# Side-chain swaps in a minibinder against an RlmI-like PUA domain protein

The target is an RlmI-like PUA domain-containing protein from Bacillota.

Target sequence: MTDAYITLKKGGGRTLKAGGAWIYDNEIDSVTGDVADGELVHVHDFDGYYMGIGFINRKSKITVRMMSRVKGTQIDDAFIKMRVKNAIDYRMAVIKEEDRSAFRVIFGEADWLPGIVIDKFADILVVQSLALGIDKFKLKIVEFAREILGEYGYNIRGVYERSDAKVRDLEGMPRIKGFIGDEFETKVQIEENGVRYIVDVQDGQKTGFFP

Starting binder: HRRWVLVDIEARGPGLSAGEVERALRQAGLPMIPLAAAAMDDDDDDDVFLVLAEVEVDSDLSDEEVEEEVREALEEAFEAAGRDDVEIEVEINH

The two are predicted to dock like this:
Amino acid sequence: MTDAYITLKKGGGRTLKAGGAWIYDNEIDSVTGDVADGELVHVHDFDGYYMGIGFINRKSKITVRMMSRVKGTQIDDAFIKMRVKNAIDYRMAVIKEEDRSAFRVIFGEADWLPGIVIDKFADILVVQSLALGIDKFKLKIVEFAREILGEYGYNIRGVYERSDAKVRDLEGMPRIKGFIGDEFETKVQIEENGVRYIVDVQDGQKTGFFP
Amino acid sequence: HRRWVLVDIEARGPGLSAGEVERALRQAGLPMIPLAAAAMDDDDDDDVFLVLAEVEVDSDLSDEEVEEEVREALEEAFEAAGRDDVEIEVEINH
Repeated sequence: MTDAYITLKKGGGRTLKAGGAWIYDNEIDSVTGDVADGELVHVHDFDGYYMGIGFINRKSKITVRMMSRVKGTQIDDAFIKMRVKNAIDYRMAVIKEEDRSAFRVIFGEADWLPGIVIDKFADILVVQSLALGIDKFKLKIVEFAREILGEYGYNIRGVYERSDAKVRDLEGMPRIKGFIGDEFETKVQIEENGVRYIVDVQDGQKTGFFP
Repeated sequence: HRRWVLVDIEARGPGLSAGEVERALRQAGLPMIPLAAAAMDDDDDDDVFLVLAEVEVDSDLSDEEVEEEVREALEEAFEAAGRDDVEIEVEINH
């Protein structure tokens, strides 16, 4: 766990104080301690008040992406699994069983997993990893999502990554598309309101189903 | 005969804020769902936001027509908010 921290300028952290997750480069007064891009930093307000912990990337104007506002949080496997479980438990509570053919499993900042999006299409997951820090947890997040979905009876047979958005350029990451693990047939049938659709998960375009 | 299309959106303007971009995405005349964003400074005081978003459009549109419709919808939303100085580029993410 890091002992590095940033200190915000007076008046800084406006998005964070409004309930968001981002700290911009021009809100940071100083960085104390040794830390590389993609690693964790603690965040202190200008007067020393503890604001939380997040991933730093100084290549980006969105310089810190917050993971937790709770002092003492350890960003480890158990913590990440809890966040993935929270996201999936929520969906199982609000999405009717007949509507679970395809849905968004993890929705980045909305699930306090900034920069990662996971969609389910039948028994396939599609992953988009869009920020440097969370990218280091991508494979574990996928593993936990498969495990937890499986506990609900949804057995995932394959995972495809579509991490080729331009936002990765500004995060200092190469664009990536491909299978995580074994190759599989990428056309899958889903159902929405009793209507069956074929979706090719390699294709970035979608038709007639969920956000 | 509607479809969702994944697009990379670039919004560029002087003093452009995340809040202004978020509002424009919500108020555009097309359903848009932002997935991720990144930001940088440009050469000369412009702020640049990249947004990966899903947009619902008419399924009959060509790729070029989709890009133009999204760009126009966002330009109109920015203009309605008093920002006629924001440049928008849109590219379908295949």

All structures and effects described here are a structural model's predictions, plausible but untested by experiment.

## Arg3→Lys, Val5→Arg and Glu91→Asp

On the binder's first strand, Arg3 hydrogen-bonded to target Gln205, which Val5 grazed. On the fourth, Glu91 formed a salt bridge with target Lys166. Here the three swaps lowered predicted binding, and the starting design remained the current lead. Lys3 paired with target Glu192, but Asp91 lost the bridge, probably for lack of reach.

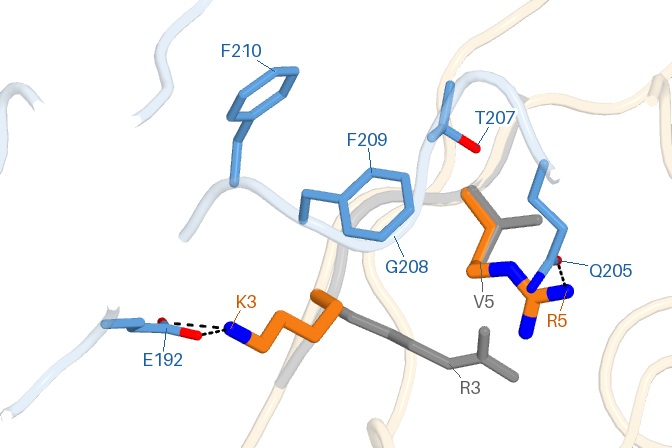
Arg3→Lys and Val5→Arg near target Glu192 and Gln205, with the old binder laid onto the new pose, old side chains gray, new ones orange and target residues blue. The close-ups each come from a single predicted structure, whose polar contacts are dashed; the discussion ignores those that don't recur across predictions.

## Arg3→Lys, Ala36→Gly and His94→Arg

Besides Arg3, this variant replaced Ala36, which rested on target Leu130 from the second strand, and the terminal His94, whose backbone bonded to target Arg162 and Lys177. Our model estimated that the swaps boosted binding, and all three were carried forward. Lys3 had no stable partner, Gly36 only brushed the target, and Arg94 kept the Lys177 bond. These contacts did not explain the gain.

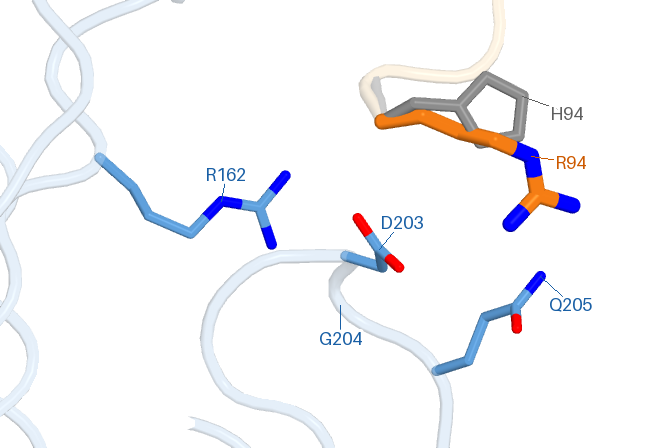
His94→Arg beside target Arg162 and Gln205.

## Leu35→Ile, Leu50→Glu and Asn93→Asp

Binder Leu35 lay against target Phe107, third-strand Leu50 against target Lys166, Val167 and Leu170, and Asn93 bonded to target Arg162. The swaps were expected to weaken binding and were dropped. Ile35 loosened its hold on Phe107, Glu50 put a charge on a largely nonpolar patch, and Asp93 paired with target Lys206 but approached the like-charged Asp164. Any of these could have contributed.

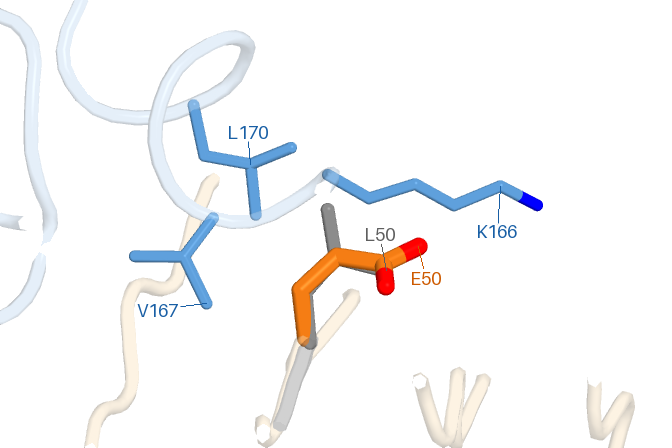
Leu50→Glu against target Lys166, Val167 and Leu170.

## Ala38→Arg and Arg94→His

The binder's second-strand Ala38 touched target Val167 and Leu170, while Arg94 bonded through its backbone to target Lys177. The variant's predicted affinity fell far below that of the current lead. The model could not place it reliably. Since histidine had been tolerated at 94 originally, crowding by Arg38 was the likelier cause.

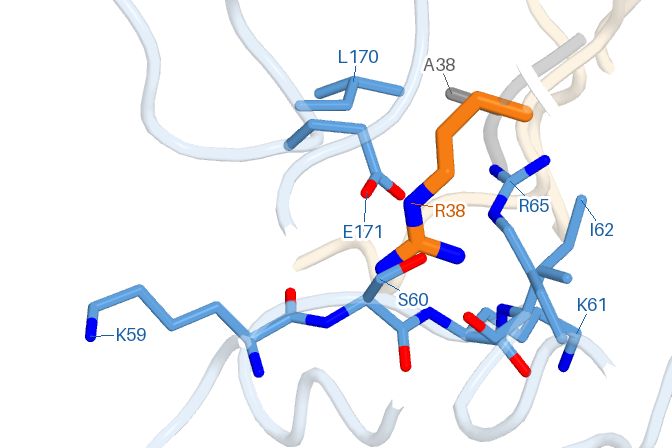
Ala38→Arg near target Arg65, Leu170 and Glu171, with the variant laid onto the earlier design's pose.

## Asp8→Ile, Leu52→Phe and Glu54→Ile

Binder Asp8 bonded to the backbone of target Lys166. On the third strand, Leu52 nestled against target Leu130 and Ala165, and Glu54 paired with target Arg104. With these swaps, the modelled association seemed to deteriorate sharply. No dependable pose emerged, perhaps because two polar anchors vanished while a bulkier ring arrived.

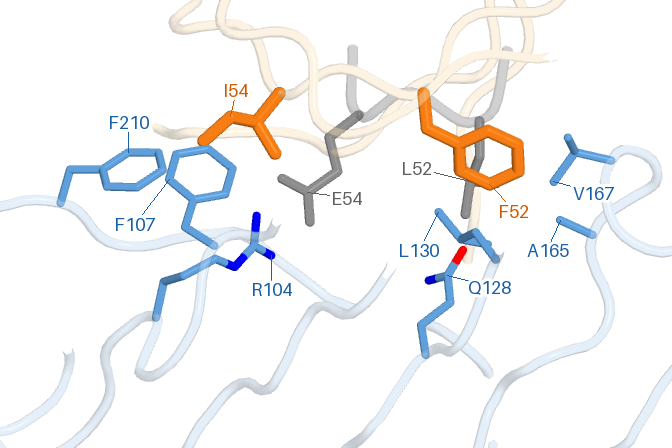
Leu52→Phe and Glu54→Ile near target Arg104, Leu130 and Ala165.

## Gly15→Lys and Ala37→Met

Gly15, in a binder loop, had no lasting target contact. Ala37 touched target Trp22 and bonded through its backbone to target Arg65. The model's best guess was that the pair greatly weakened binding. Met37 kept both interactions and Lys15 gained none, leaving the loss unexplained.

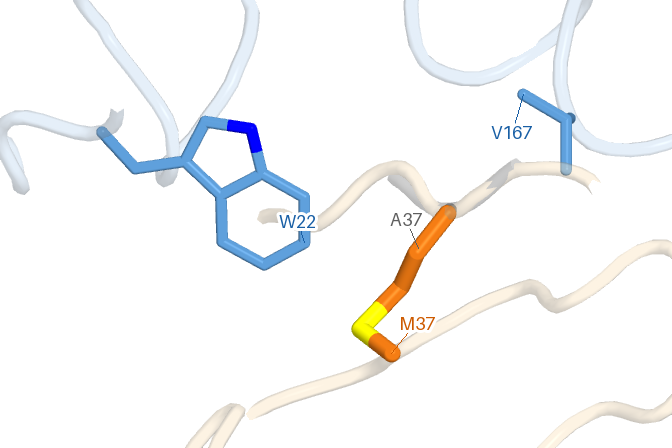
Ala37→Met beside target Trp22 and Val167.

## Leu6→Gln and Ala39→Gly

The binder's first-strand Leu6 only skimmed target Gln128, and second-strand Ala39 lay against target Lys61, sharing a backbone hydrogen bond with it. Here the swaps raised predicted binding, and both joined the current lead. Gln6 hydrogen-bonded to Gln128 and leaned on target Lys206, while Gly39 added a backbone bond to target Ser60. An amide plausibly suited the polar surroundings, and glycine may have eased the backbone's approach, but neither was tested alone.

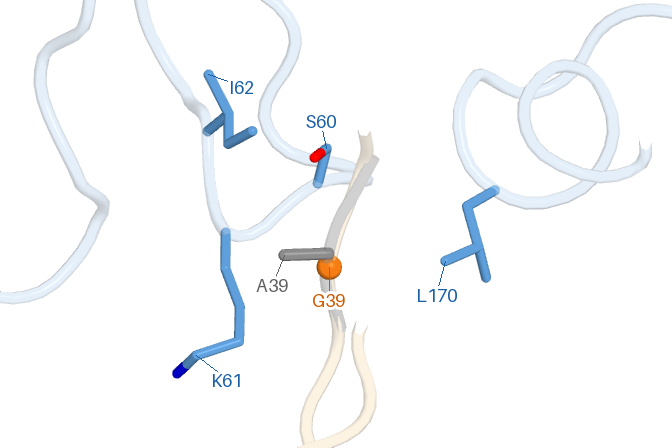
Ala39→Gly alongside target Ser60, Lys61 and Ile62.

## Gly36→Pro

Binder Gly36 lightly touched target Leu130 and Val167. Our model estimated that proline greatly diminished binding. The ring met Leu130, but binder Ala37 and Asp8 lost their bonds to target Arg65 and Lys166. Proline restricts the backbone and lacks an amide hydrogen, so it probably distorted the strand.

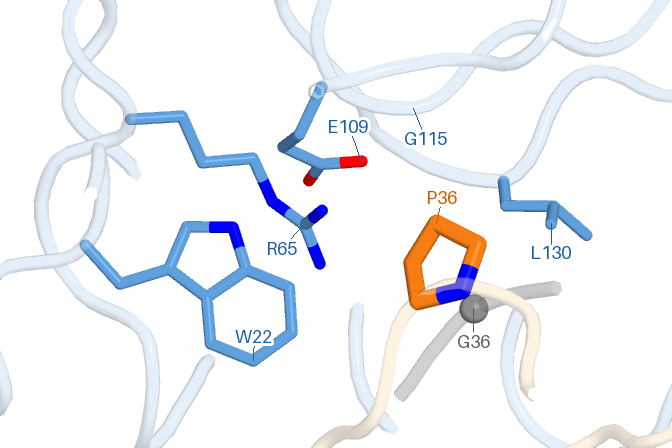
Gly36→Pro near target Arg65 and Leu130.

## Ala38→Leu

In the current lead, Ala38 rested on target Leu170. Leucine was expected to weaken binding severely. It kept that contact, but binder Gly39 lost its backbone bonds to target Ser60 and Lys61. As with arginine, the larger side chain probably lacked room, here prying the neighbouring backbone away.

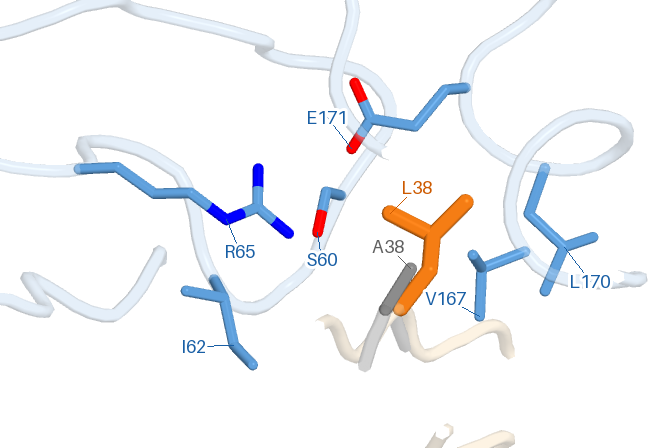
Ala38→Leu among target Ser60, Ile62 and Leu170.

## Leu52→Asp

Binder Leu52 covered target Leu130 and Ala165. With aspartate there, predicted affinity dropped steeply relative to the current lead. Only the Ala165 contact survived. The swap likely traded a good hydrophobic fit for a carboxylate poorly supplied with water or partners.

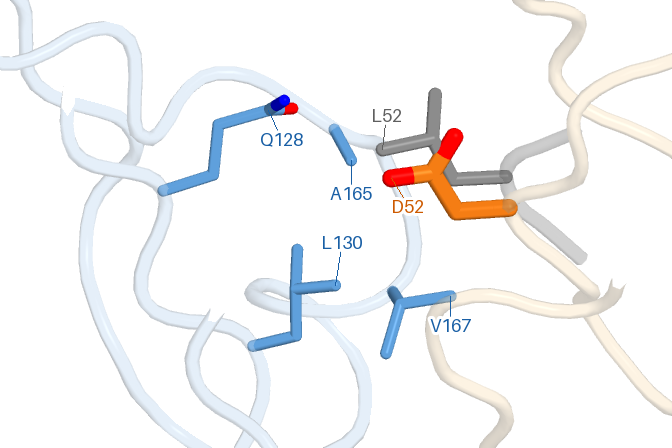
Leu52→Asp facing target Leu130 and Ala165.

## Trp4→His and Pro34→Met

The binder's first-strand Trp4 lay on target Phe210, and second-strand Pro34 grazed target Phe107. With both swaps, the computed association seemed to deteriorate. Met34 reached target Arg65, Leu130 and Glu171, among others, but the pose shifted, separating binder Leu35 from Phe107 and breaking the bond from Asp8 to target Lys166. The new contacts apparently failed to repay those losses.

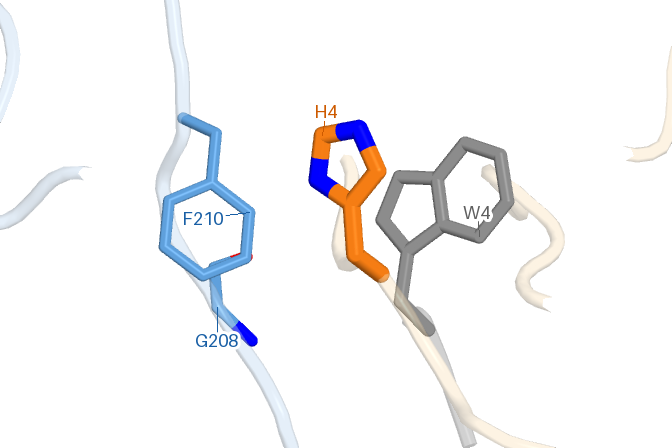
Trp4→His beside target Gly208 and Phe210.

## Gln6→Tyr, Leu35→Ser and Arg94→Met

Binder Gln6 bonded to target Gln128, Leu35 sat on target Phe107, and the Arg94 backbone engaged target Arg162 and Lys177. The prediction was that these swaps weakened binding considerably. No trustworthy pose was found. Losing the glutamine's hydrogen bond or the leucine's nonpolar surface could each have mattered.

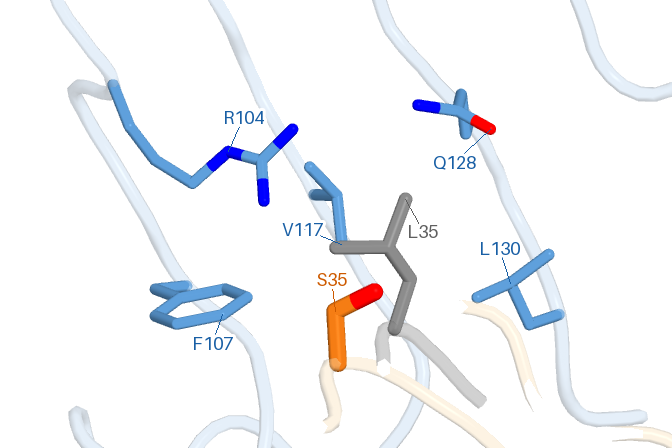
Leu35→Ser near target Phe107, Val117 and Leu130.

## Leu50→Ala

Binder Leu50 pressed against Lys166, Val167 and Leu170 of a target helix. Here alanine raised predicted binding, and the variant became the current lead. Ala50 kept all three contacts, binder Glu10 reached Lys166, Glu89 took over its salt bridge from Glu91, and Ala38 met target Glu171. A smaller nonpolar side chain probably let the sheet settle closer to the helix.

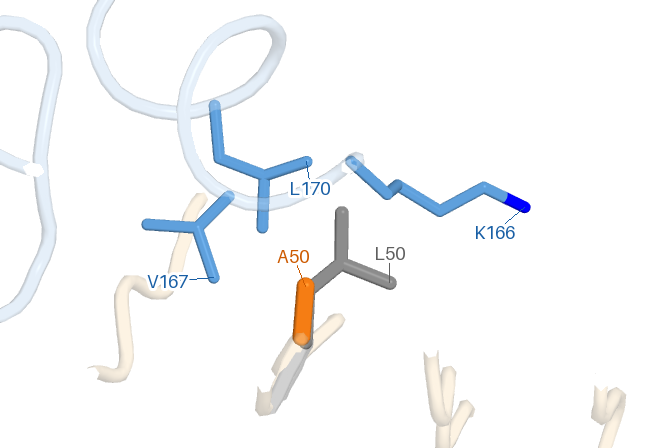
Leu50→Ala against target Lys166, Val167 and Leu170.

## Asp8→Trp, Asp47→Tyr and Ala50→Asp

Binder Asp8 held target Ala165 and Lys166, third-strand Asp47 paired with target Lys61, and Ala50 faced the target helix. Our model estimated that the swaps drastically diminished binding. The pose became uncertain. Removing two polar anchors while charging a snug nonpolar site offered several possible causes.

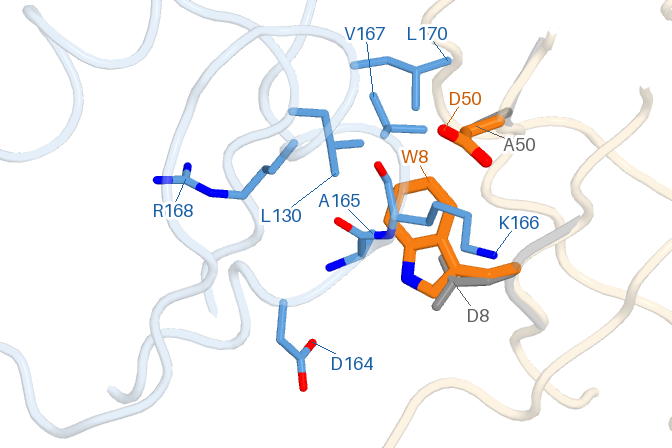
Asp8→Trp and Ala50→Asp near target Ala165, Lys166 and Leu170, with the variant laid onto the earlier design's pose.

## Met40→Trp and Leu52→Lys

The binder's second-strand Met40 touched target Leu170, and Leu52 touched target Leu130 and Ala165. The pair was expected to weaken binding greatly. Trp40 kept its partner, but Lys52 lost Leu130, as aspartate had. This suggested that the site disfavored either charge, although tryptophan may have shared the blame.

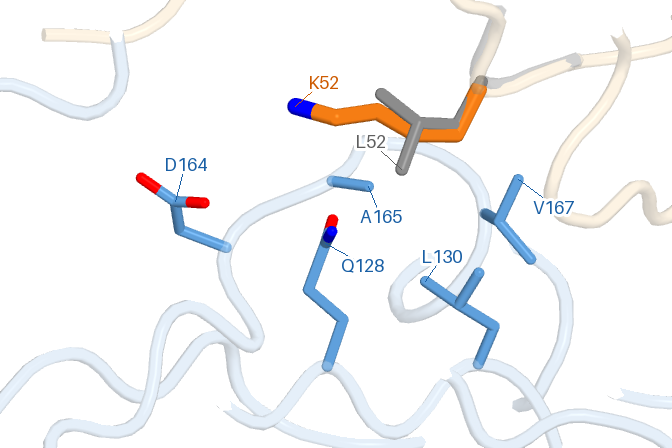
Leu52→Lys near target Leu130, Asp164 and Ala165.

## Gly36→Tyr and Val48→Ile

Binder Gly36 made only glancing contact with target Leu130 and Val167, as did third-strand Val48 with target Lys61 and Leu170. The variant's predicted affinity decreased relative to the current lead. Tyr36 packed widely and hydrogen-bonded to target Arg65 and Glu171, yet binder Ala37 lost target Trp22 and Ala38 lost Glu171. The ring may have displaced its neighbours.

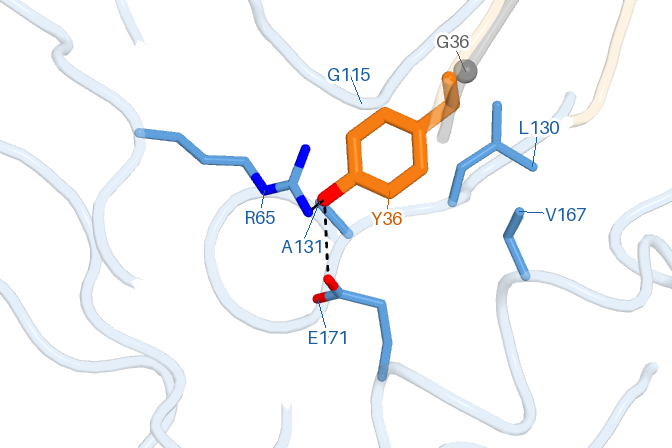
Gly36→Tyr among target Arg65, Leu130 and Glu171.

## The final design

The best design was the Leu50→Ala variant, which also carried Arg3→Lys, Leu6→Gln, Ala36→Gly, Ala39→Gly and His94→Arg. It was predicted to bind far better than the starting design, with a confidently modelled interface.

Final binder: HRKWVQVDIEARGPGLSAGEVERALRQAGLPMIPLGAAGMDDDDDDDVFAVLAEVEVDSDLSDEEVEEEVREALEEAFEAAGRDDVEIEVEINR

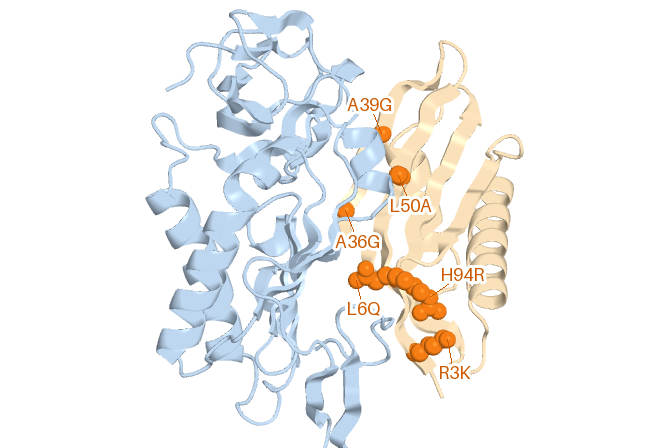
The final complex, with the target pale blue, the binder pale orange and side chains that differ from the start as orange spheres.

## What this target wants from a binder

The predictions favored a close-fitting sheet with small residues at binder positions 36 to 39 and at 50. Glycine at 36 and 39 and alanine at 37 and 38 accompanied backbone bonds to target Lys61 and Arg65, while Ala50 suited the target helix bearing Val167 and Leu170. Leucine was favored at 52, against target Leu130 and Ala165, and, on less direct evidence, at 35, against target Phe107.

Polar binder residues completed the modelled interface: Gln6 for target Gln128, Asp8 for the backbone of target Lys166, and carboxylates at 10 and 89 for its side chain, at 41 and 47 for target Lys61, and at 54 for target Arg104. None of these was tested singly.

The predictions most clearly disfavored proline at 36, bulk at 38 and aspartate at 52. Combined swaps also cautioned against lysine at 52, acidic residues at 50, and large side chains that win contacts at their neighbours' expense.